# Antibody Fv variants against human RBM12

The target was human RNA-binding protein 12 (RBM12).

Target sequence: FCVYLKGLPFEAENKHVIDFFKKLDIVEDSIYIAYGPNGKATGEGFVEFRNEADYKAALCRHKQYMGNRFIQVHPITK

Starting Fv, numbered sequentially along each chain: VH: QVQLVQSGAEVKKPGASVKVSCKASGYTFTSYYMNWVRQAPRQGLEWMGMIQPSEDETNYAQKFKDRVTMTRDTSTSTVYMELSSLRSEDTAVYYCARSGWDTGDYYFDYWGQGTLVTVSS VL: DIVMTQTPLSLSVTPGQPASISCRSSESLLWTDGETWFYWYLHKPGQPPQLLIYLGSNRASGVPDRFSGSGSGTDFTLKISRVEAEDVGVYYCMQSIDFPYTFGGGTKVEIK

The predicted pose of the binder on its target:
Amino acid sequence: FCVYLKGLPFEAENKHVIDFFKKLDIVEDSIYIAYGPNGKATGEGFVEFRNEADYKAALCRHKQYMGNRFIQVHPITK
Amino acid sequence: QVQLVQSGAEVKKPGASVKVSCKASGYTFTSYYMNWVRQAPRQGLEWMGMIQPSEDETNYAQKFKDRVTMTRDTSTSTVYMELSSLRSEDTAVYYCARSGWDTGDYYFDYWGQGTLVTVSS
Amino acid sequence: DIVMTQTPLSLSVTPGQPASISCRSSESLLWTDGETWFYWYLHKPGQPPQLLIYLGSNRASGVPDRFSGSGSGTDFTLKISRVEAEDVGVYYCMQSIDFPYTFGGGTKVEIK
Repeated sequence: FCVYLKGLPFEAENKHVIDFFKKLDIVEDSIYIAYGPNGKATGEGFVEFRNEADYKAALCRHKQYMGNRFIQVHPITK
Repeated sequence: QVQLVQSGAEVKKPGASVKVSCKASGYTFTSYYMNWVRQAPRQGLEWMGMIQPSEDETNYAQKFKDRVTMTRDTSTSTVYMELSSLRSEDTAVYYCARSGWDTGDYYFDYWGQGTLVTVSS
Repeated sequence: DIVMTQTPLSLSVTPGQPASISCRSSESLLWTDGETWFYWYLHKPGQPPQLLIYLGSNRASGVPDRFSGSGSGTDFTLKISRVEAEDVGVYYCMQSIDFPYTFGGGTKVEIK
């Protein structure tokens, strides 16, 4: 049960992803934040949920704020 | 029908605080952010911040962060904006305006009538 | 902070003639969702501001079709095809892509 994240703040860290999905049962070791060749975050990431109910709740947080900017939460389609 | 009704005009001295209320009706109060926007005389519009009423979560413009407090009372569907350490440049009309939280529609479709706050010695 | 620059500062328009207002943002307002987080508001005398255009080009409910919004990325235009007396007021652009939300300085539209 994985979601794809887009539009993450440049300064995003695992703790920000954990807080964004507060009250949901996330797999903390699954949190991934992508970095580009210049070492800066691309704004993309992934996170896994332990159950379907929390995964569906996570998709409902699409367009909610992390820091100063809202982010996208998408189902994994590959 | 959506309505946002604000408290009446206030006259304050420099250094005082003001608390403006905005009572919402005609929609699900907790499904929308409430924003505060002000306009000083002969000036443009300035966003001060917003509150999410269901989570009591606030986001303040950095300019106001140390002086503004936004609160809500869900039982009365009312938002409050308190601005402290008032200066003469805080003389303005203060508006509440809602934006979509559940829908992610971050624009102001309904506005309160405005509250004039005058800061003078 | 994203700076929104409006031109002109004021317009004096003969009734029935077209008007055009420009707004430029210091950063792109096109977000990764494909939407442009840009808006136009009208502040008529004695009334609160009202939404005219949302997400770049969409007219808000009850807004006449003589109002149209266009633009891309950083350059935006509001057009009024035939200005009427009820269109008098100050027009503001706004962005909501990033905190703080910021407005342009305003364009005052008058009838001459």

Computation, not experiment, supplied every structure and every verdict on whether a mutation strengthened, weakened or maintained binding.

## The heavy-chain loops CDR-H3 and CDR-H2

The first step changed heavy-chain Trp101 to His, in CDR-H3, and the variant ranked about the same as the starting design. Histidine offered a smaller, more polar ring than tryptophan, but neither antibody could be placed reliably on the target, so there were no contacts to compare. The starting design remained the parent, the best design so far and the base for the next mutation.

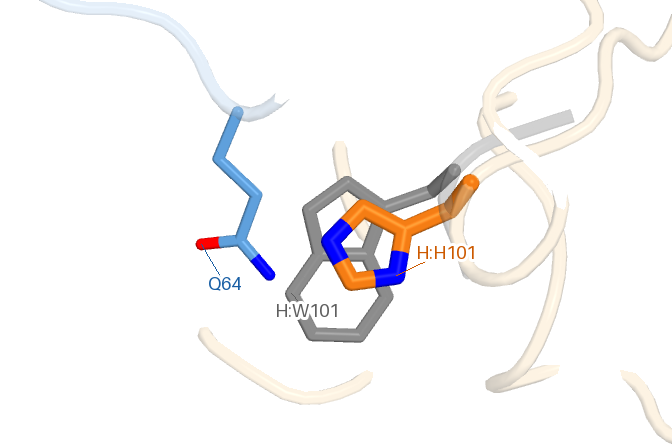
Heavy-chain Trp101 to His, with the old side chain in gray, the new one in orange and target Gln64 in blue. These views use one predicted model apiece and draw its polar contacts as dashes; only those that persist from model to model count as bonds in the text.

In CDR-H2, mutating heavy-chain Asn59 to Thr was predicted to be harmless. One small polar side chain replaced another, and the antibody's position on RBM12 stayed uncertain. With nothing gained, Asn59 was retained.

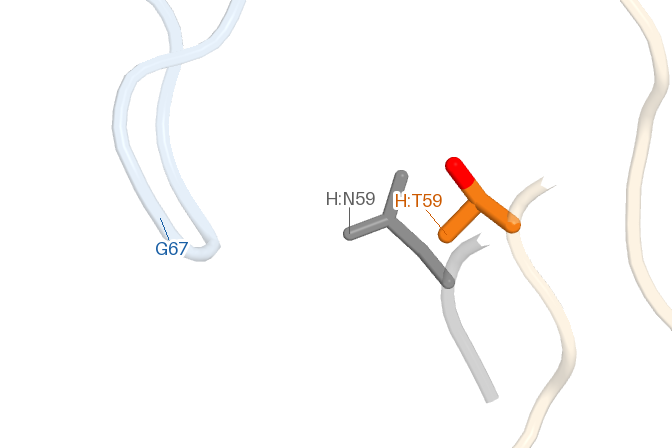
Heavy-chain Asn59 to Thr, shown with target Gly67.

## Light-chain position 37 in CDR-L1

Light-chain Trp37 to Phe left the ranking essentially unchanged. Unlike the parent, however, this variant had a model clear enough to read, in which the phenyl ring lay against Lys63 and Phe70, both in strands of the target. Such a surface can suit an aromatic residue, because a lysine offers a long hydrocarbon stem as well as a charge. Plausible packing did not amount to a better rank, and the mutation was set aside.

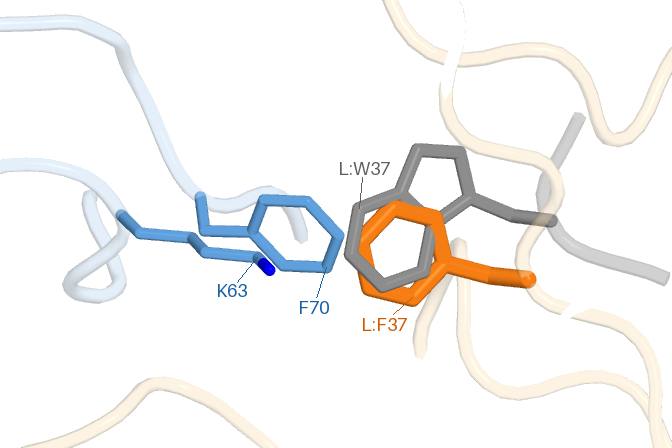
Light-chain Trp37 to Phe, shown with target Lys63 and Phe70.

The next step, light-chain Trp37 to Tyr, ranked better and supplied the new parent. Where the tryptophan version had no dependable placement, tyrosine rested against target Lys63 and Phe70 and also formed a hydrogen bond to Lys63. Phenylalanine had packed against the same residues and lacked only the hydroxyl, so that group and its hydrogen bond were the likely source of the gain.

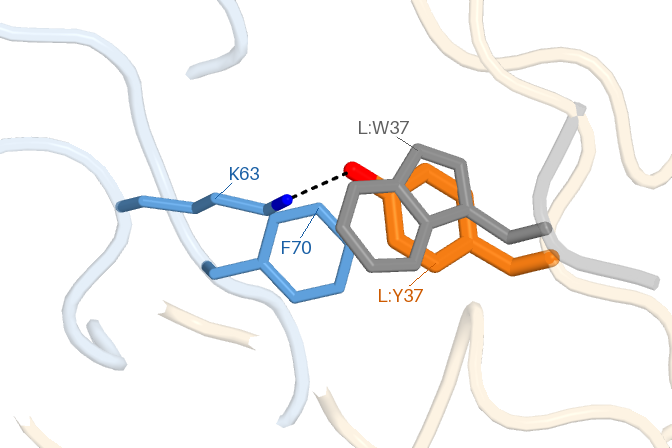
Light-chain Trp37 to Tyr, shown with target Lys63 and Phe70.

## Light-chain position 99 in CDR-L3

With Tyr37 in place, changing light-chain Phe99 to Ile made no appreciable difference to the rank. Both side chains packed against target Tyr65 and the loop residue Asn68, and both residues shared a backbone-to-backbone hydrogen bond with Asn68. Elsewhere, light-chain Trp31 traded its contacts with target Gly7 and Arg69 for Ile71 and Gln72, light-chain Asp98 stopped packing against Arg69, and heavy-chain Glu55 gained a salt bridge to target Lys23. An aromatic ring appeared dispensable at position 99, but the parent stood.

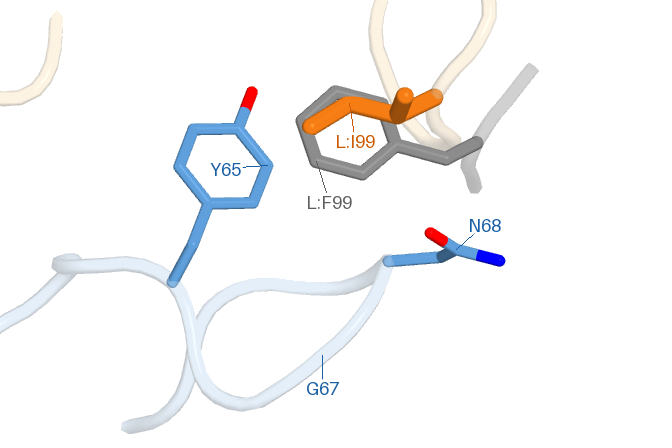
Light-chain Phe99 to Ile, shown with target Tyr65, Gly67 and Asn68.

Light-chain Phe99 to Tyr ranked far worse and was dropped. The parent's contacts with target Tyr65 and Asn68 gave way to a complex too uncertain to interpret. Perhaps the site had no room or no partner for a hydroxyl at the tip of the ring. The same small addition that had seemed useful at position 37 was thus strongly disfavored here.

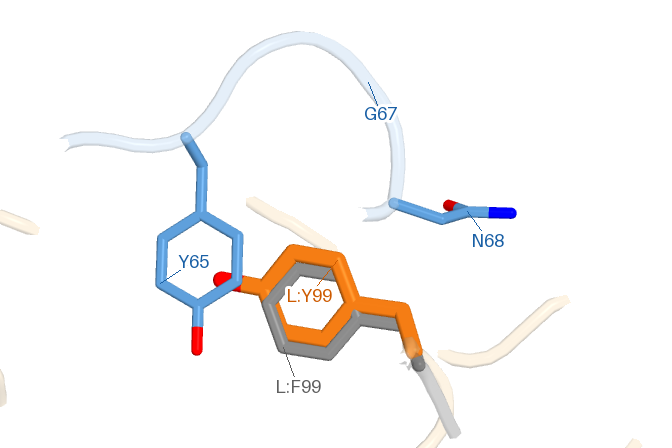
Light-chain Phe99 to Tyr, shown with target Tyr65, Gly67 and Asn68.

Mutating light-chain Phe99 to His was predicted to be harmless. Histidine preserved the packing against target Tyr65 and Asn68 and the backbone bond, which argued against polarity alone as tyrosine's problem. Salt bridges appeared from heavy-chain Glu55 to target Lys23 and from light-chain Asp33 to target Lys63, and the backbone of light-chain Ile97 bonded to target Arg69. These additions did not lift the rank, and histidine was not kept.

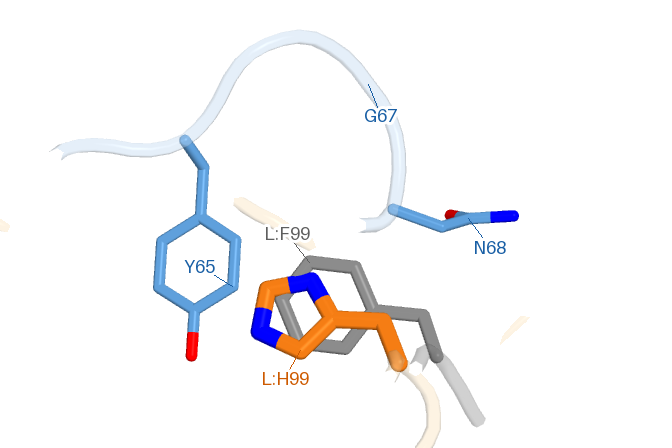
Light-chain Phe99 to His, shown with target Tyr65, Gly67 and Asn68.

Light-chain Phe99 to Leu was predicted to be helpful and was carried forward. Leucine made the same contacts as phenylalanine with target Tyr65 and Asn68, backbone bond included. Light-chain Trp31 again exchanged target Gly7 and Arg69 for Ile71 and Gln72, and light-chain Asp98 lost its packing against Arg69. Isoleucine had produced those shifts without any benefit, so the contacts did not explain leucine's advantage. Its shape, branched farther from the backbone, may simply have fitted better.

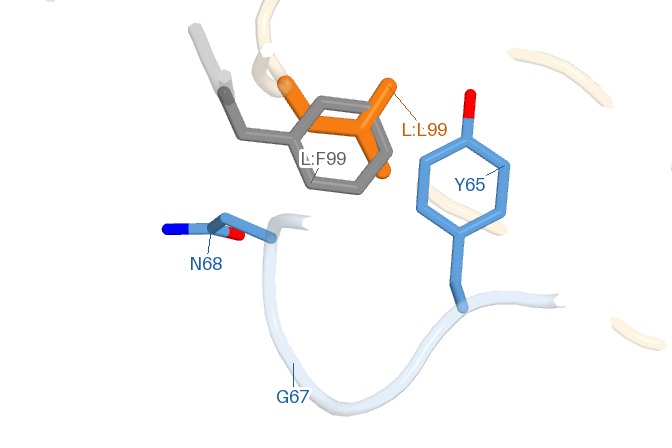
Light-chain Phe99 to Leu, shown with target Tyr65, Gly67 and Asn68.

## The loops facing target Gln64, Phe70 and Gln72

One step combined heavy-chain Trp101 to Thr with light-chain Thr32 to Ser, and the pair ranked worse than the parent. Trp101 had lain against target Gln64 and hydrogen-bonded to it through both side chain and backbone, whereas threonine kept only the backbone bond. In CDR-L1, Ser32 preserved the side-chain hydrogen bond to target Gln72 but lost the backbone one.

The effects spread. Heavy-chain Tyr33 lost contact with target Tyr65 and heavy-chain Gly104 lost its bond to Lys63, while heavy-chain Tyr106 gained a bond to Gln64. Light-chain Trp31 left target Ile71 for Gly7 and Arg69. Thinner packing around Gln64 was a plausible cost, but neither mutation was tried alone, so neither could take the blame. Both were discarded.

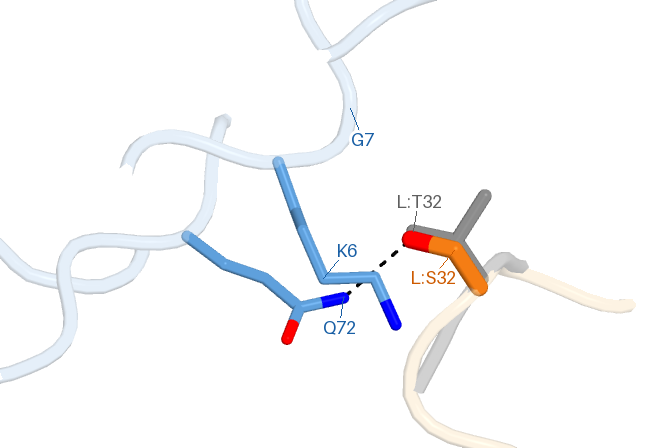
Light-chain Thr32 to Ser, shown with target Lys6, Gly7 and Gln72.

In CDR-L3, light-chain Ser96 to Phe was predicted to be very harmful. Serine had only grazed target Tyr65 and Phe70, and with phenylalanine no trustworthy arrangement of the complex emerged. Slight contact need not mean spare room, and the bulky ring may have crowded the neighboring antibody loops. Ser96 stayed.

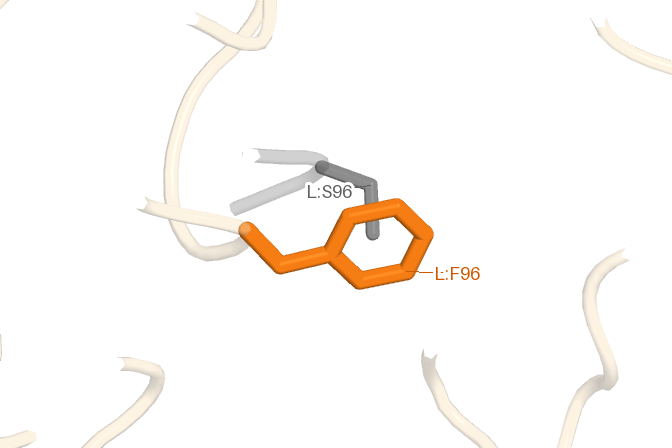
Light-chain Ser96 to Phe, with no target residue near enough to be drawn.

Another step paired light-chain Trp31 to Tyr with light-chain Asp98 to Glu, and this variant ranked better, becoming the parent. In CDR-L1, Trp31 had packed against target Phe70, Ile71 and Gln72. Tyrosine instead covered Gly7, Phe70 and Gln72 and added a hydrogen bond to the backbone of Phe70. In CDR-L3, Glu98 kept aspartate's salt bridge to target Arg69 and also packed against that residue, as its extra methylene might allow.

Nearby, the backbone of light-chain Thr32 gained a bond to target Lys6, while light-chain Ile97 lost its packing against Arg69. The improvement could have come from either mutation or from both.

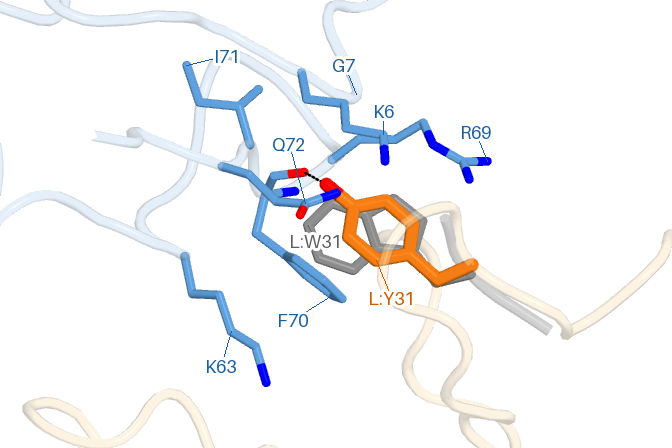
Light-chain Trp31 to Tyr, shown with target residues including Gly7, Phe70, Ile71 and Gln72.

Changing light-chain Asp33 to His, in CDR-L1, sent the design far down the ranking. Aspartate had made only glancing contact with target Lys63 and Gln72, yet its replacement left the binding mode unresolved. The direct contacts did not account for so large an effect. The negative charge may have complemented the target's nearby lysines, or aspartate may have helped shape the loop. The parent was kept.

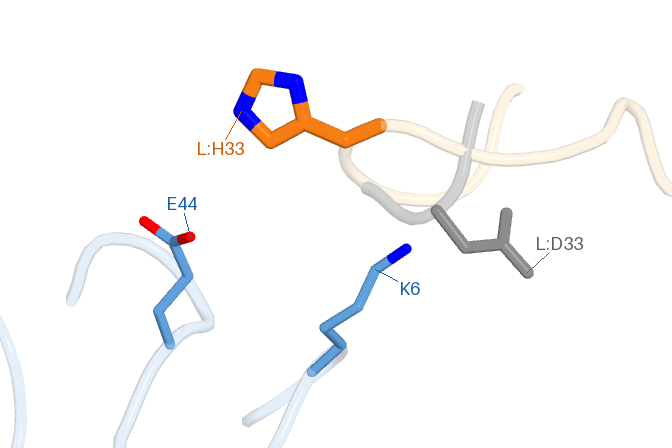
Light-chain Asp33 to His, with the parent overlaid on the variant's pose and target Lys6 and Glu44 drawn.

## Heavy-chain position 101 and target Gln64

Heavy-chain Trp101 to His, now made in the current parent, again ranked about level. This time the contacts could be read: like tryptophan, histidine packed against target Gln64 and bonded to it through both side chain and backbone. A flat ring bearing an NH group seemed sufficient for that role. Heavy-chain Tyr33 gained a bond to Gln64 and heavy-chain Glu55 a salt bridge to target Lys23, while light-chain Tyr31 lost touch with target Gly7. Trp101 was retained.

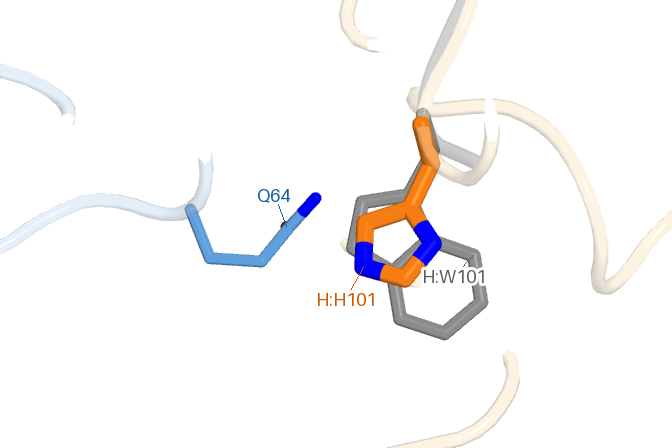
Heavy-chain Trp101 to His, shown with target Gln64.

Heavy-chain Trp101 to Glu was predicted to be harmful and was not adopted. Glutamate gave up tryptophan's interactions with target Gln64 and found no lasting partner on the target. Heavy-chain Tyr33 and the backbone of heavy-chain Asp102 bonded to Gln64 instead, and target Lys63 gained a salt bridge from heavy-chain Asp105 while losing its bond from heavy-chain Gly104. These new polar contacts apparently did not make up for the missing ring.

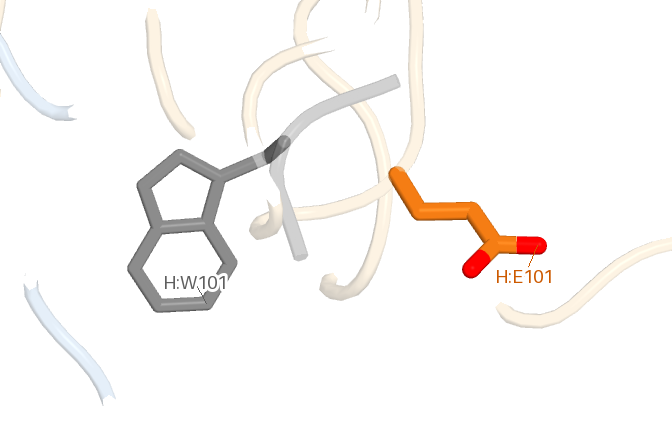
Heavy-chain Trp101 to Glu, with the parent overlaid on the variant's pose and no target residue near enough to be drawn.

## The interface as a whole

The best design carried four light-chain mutations: Trp31 to Tyr, Trp37 to Tyr, Asp98 to Glu and Phe99 to Leu. It ranked far better than the start, and its interface was predicted with moderate confidence.

Final Fv: VH: QVQLVQSGAEVKKPGASVKVSCKASGYTFTSYYMNWVRQAPRQGLEWMGMIQPSEDETNYAQKFKDRVTMTRDTSTSTVYMELSSLRSEDTAVYYCARSGWDTGDYYFDYWGQGTLVTVSS VL: DIVMTQTPLSLSVTPGQPASISCRSSESLLYTDGETYFYWYLHKPGQPPQLLIYLGSNRASGVPDRFSGSGSGTDFTLKISRVEAEDVGVYYCMQSIELPYTFGGGTKVEIK

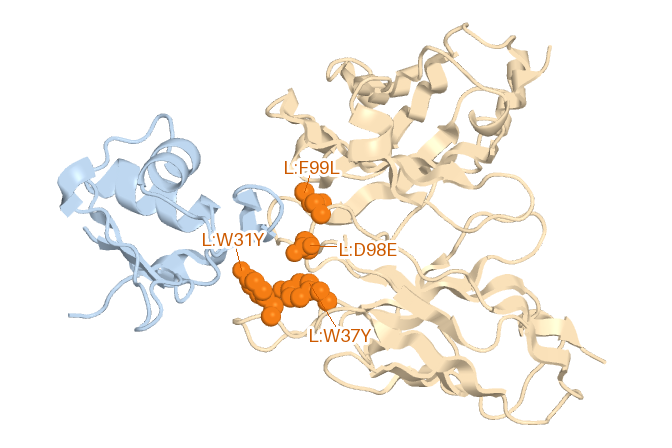
The final complex, with the target in pale blue, the antibody in pale orange and the side chains that differ from the start as orange spheres.

The predictions favored a binder that covered the target from Lys63 to Gln72 largely with rings able both to pack and to form hydrogen bonds. In the light chain, that meant tyrosine at 37 against target Lys63 and Phe70 and, supported only as a pair, tyrosine at 31 against Phe70 and Gln72 with glutamate at 98 against Arg69. Light-chain position 99 did best with leucine against target Tyr65 and Asn68, though phenylalanine, isoleucine and histidine were tolerated. At heavy-chain position 101, either tryptophan or histidine suited target Gln64.

Unchanged residues completed the modelled interface. Heavy-chain Tyr33, Met50 and Tyr106 and light-chain Tyr101 surrounded target Tyr65, heavy-chain Gly104 and Tyr106 bonded to Lys63, and light-chain Thr32 reached Lys6 and Gln72.

The predictions disfavored tyrosine at light-chain 99, glutamate at heavy-chain 101, and threonine at heavy-chain 101 combined with serine at light-chain 32. They also strongly preferred the small light-chain Ser96 to phenylalanine and the acidic light-chain Asp33 to histidine, even though both original residues scarcely met the target.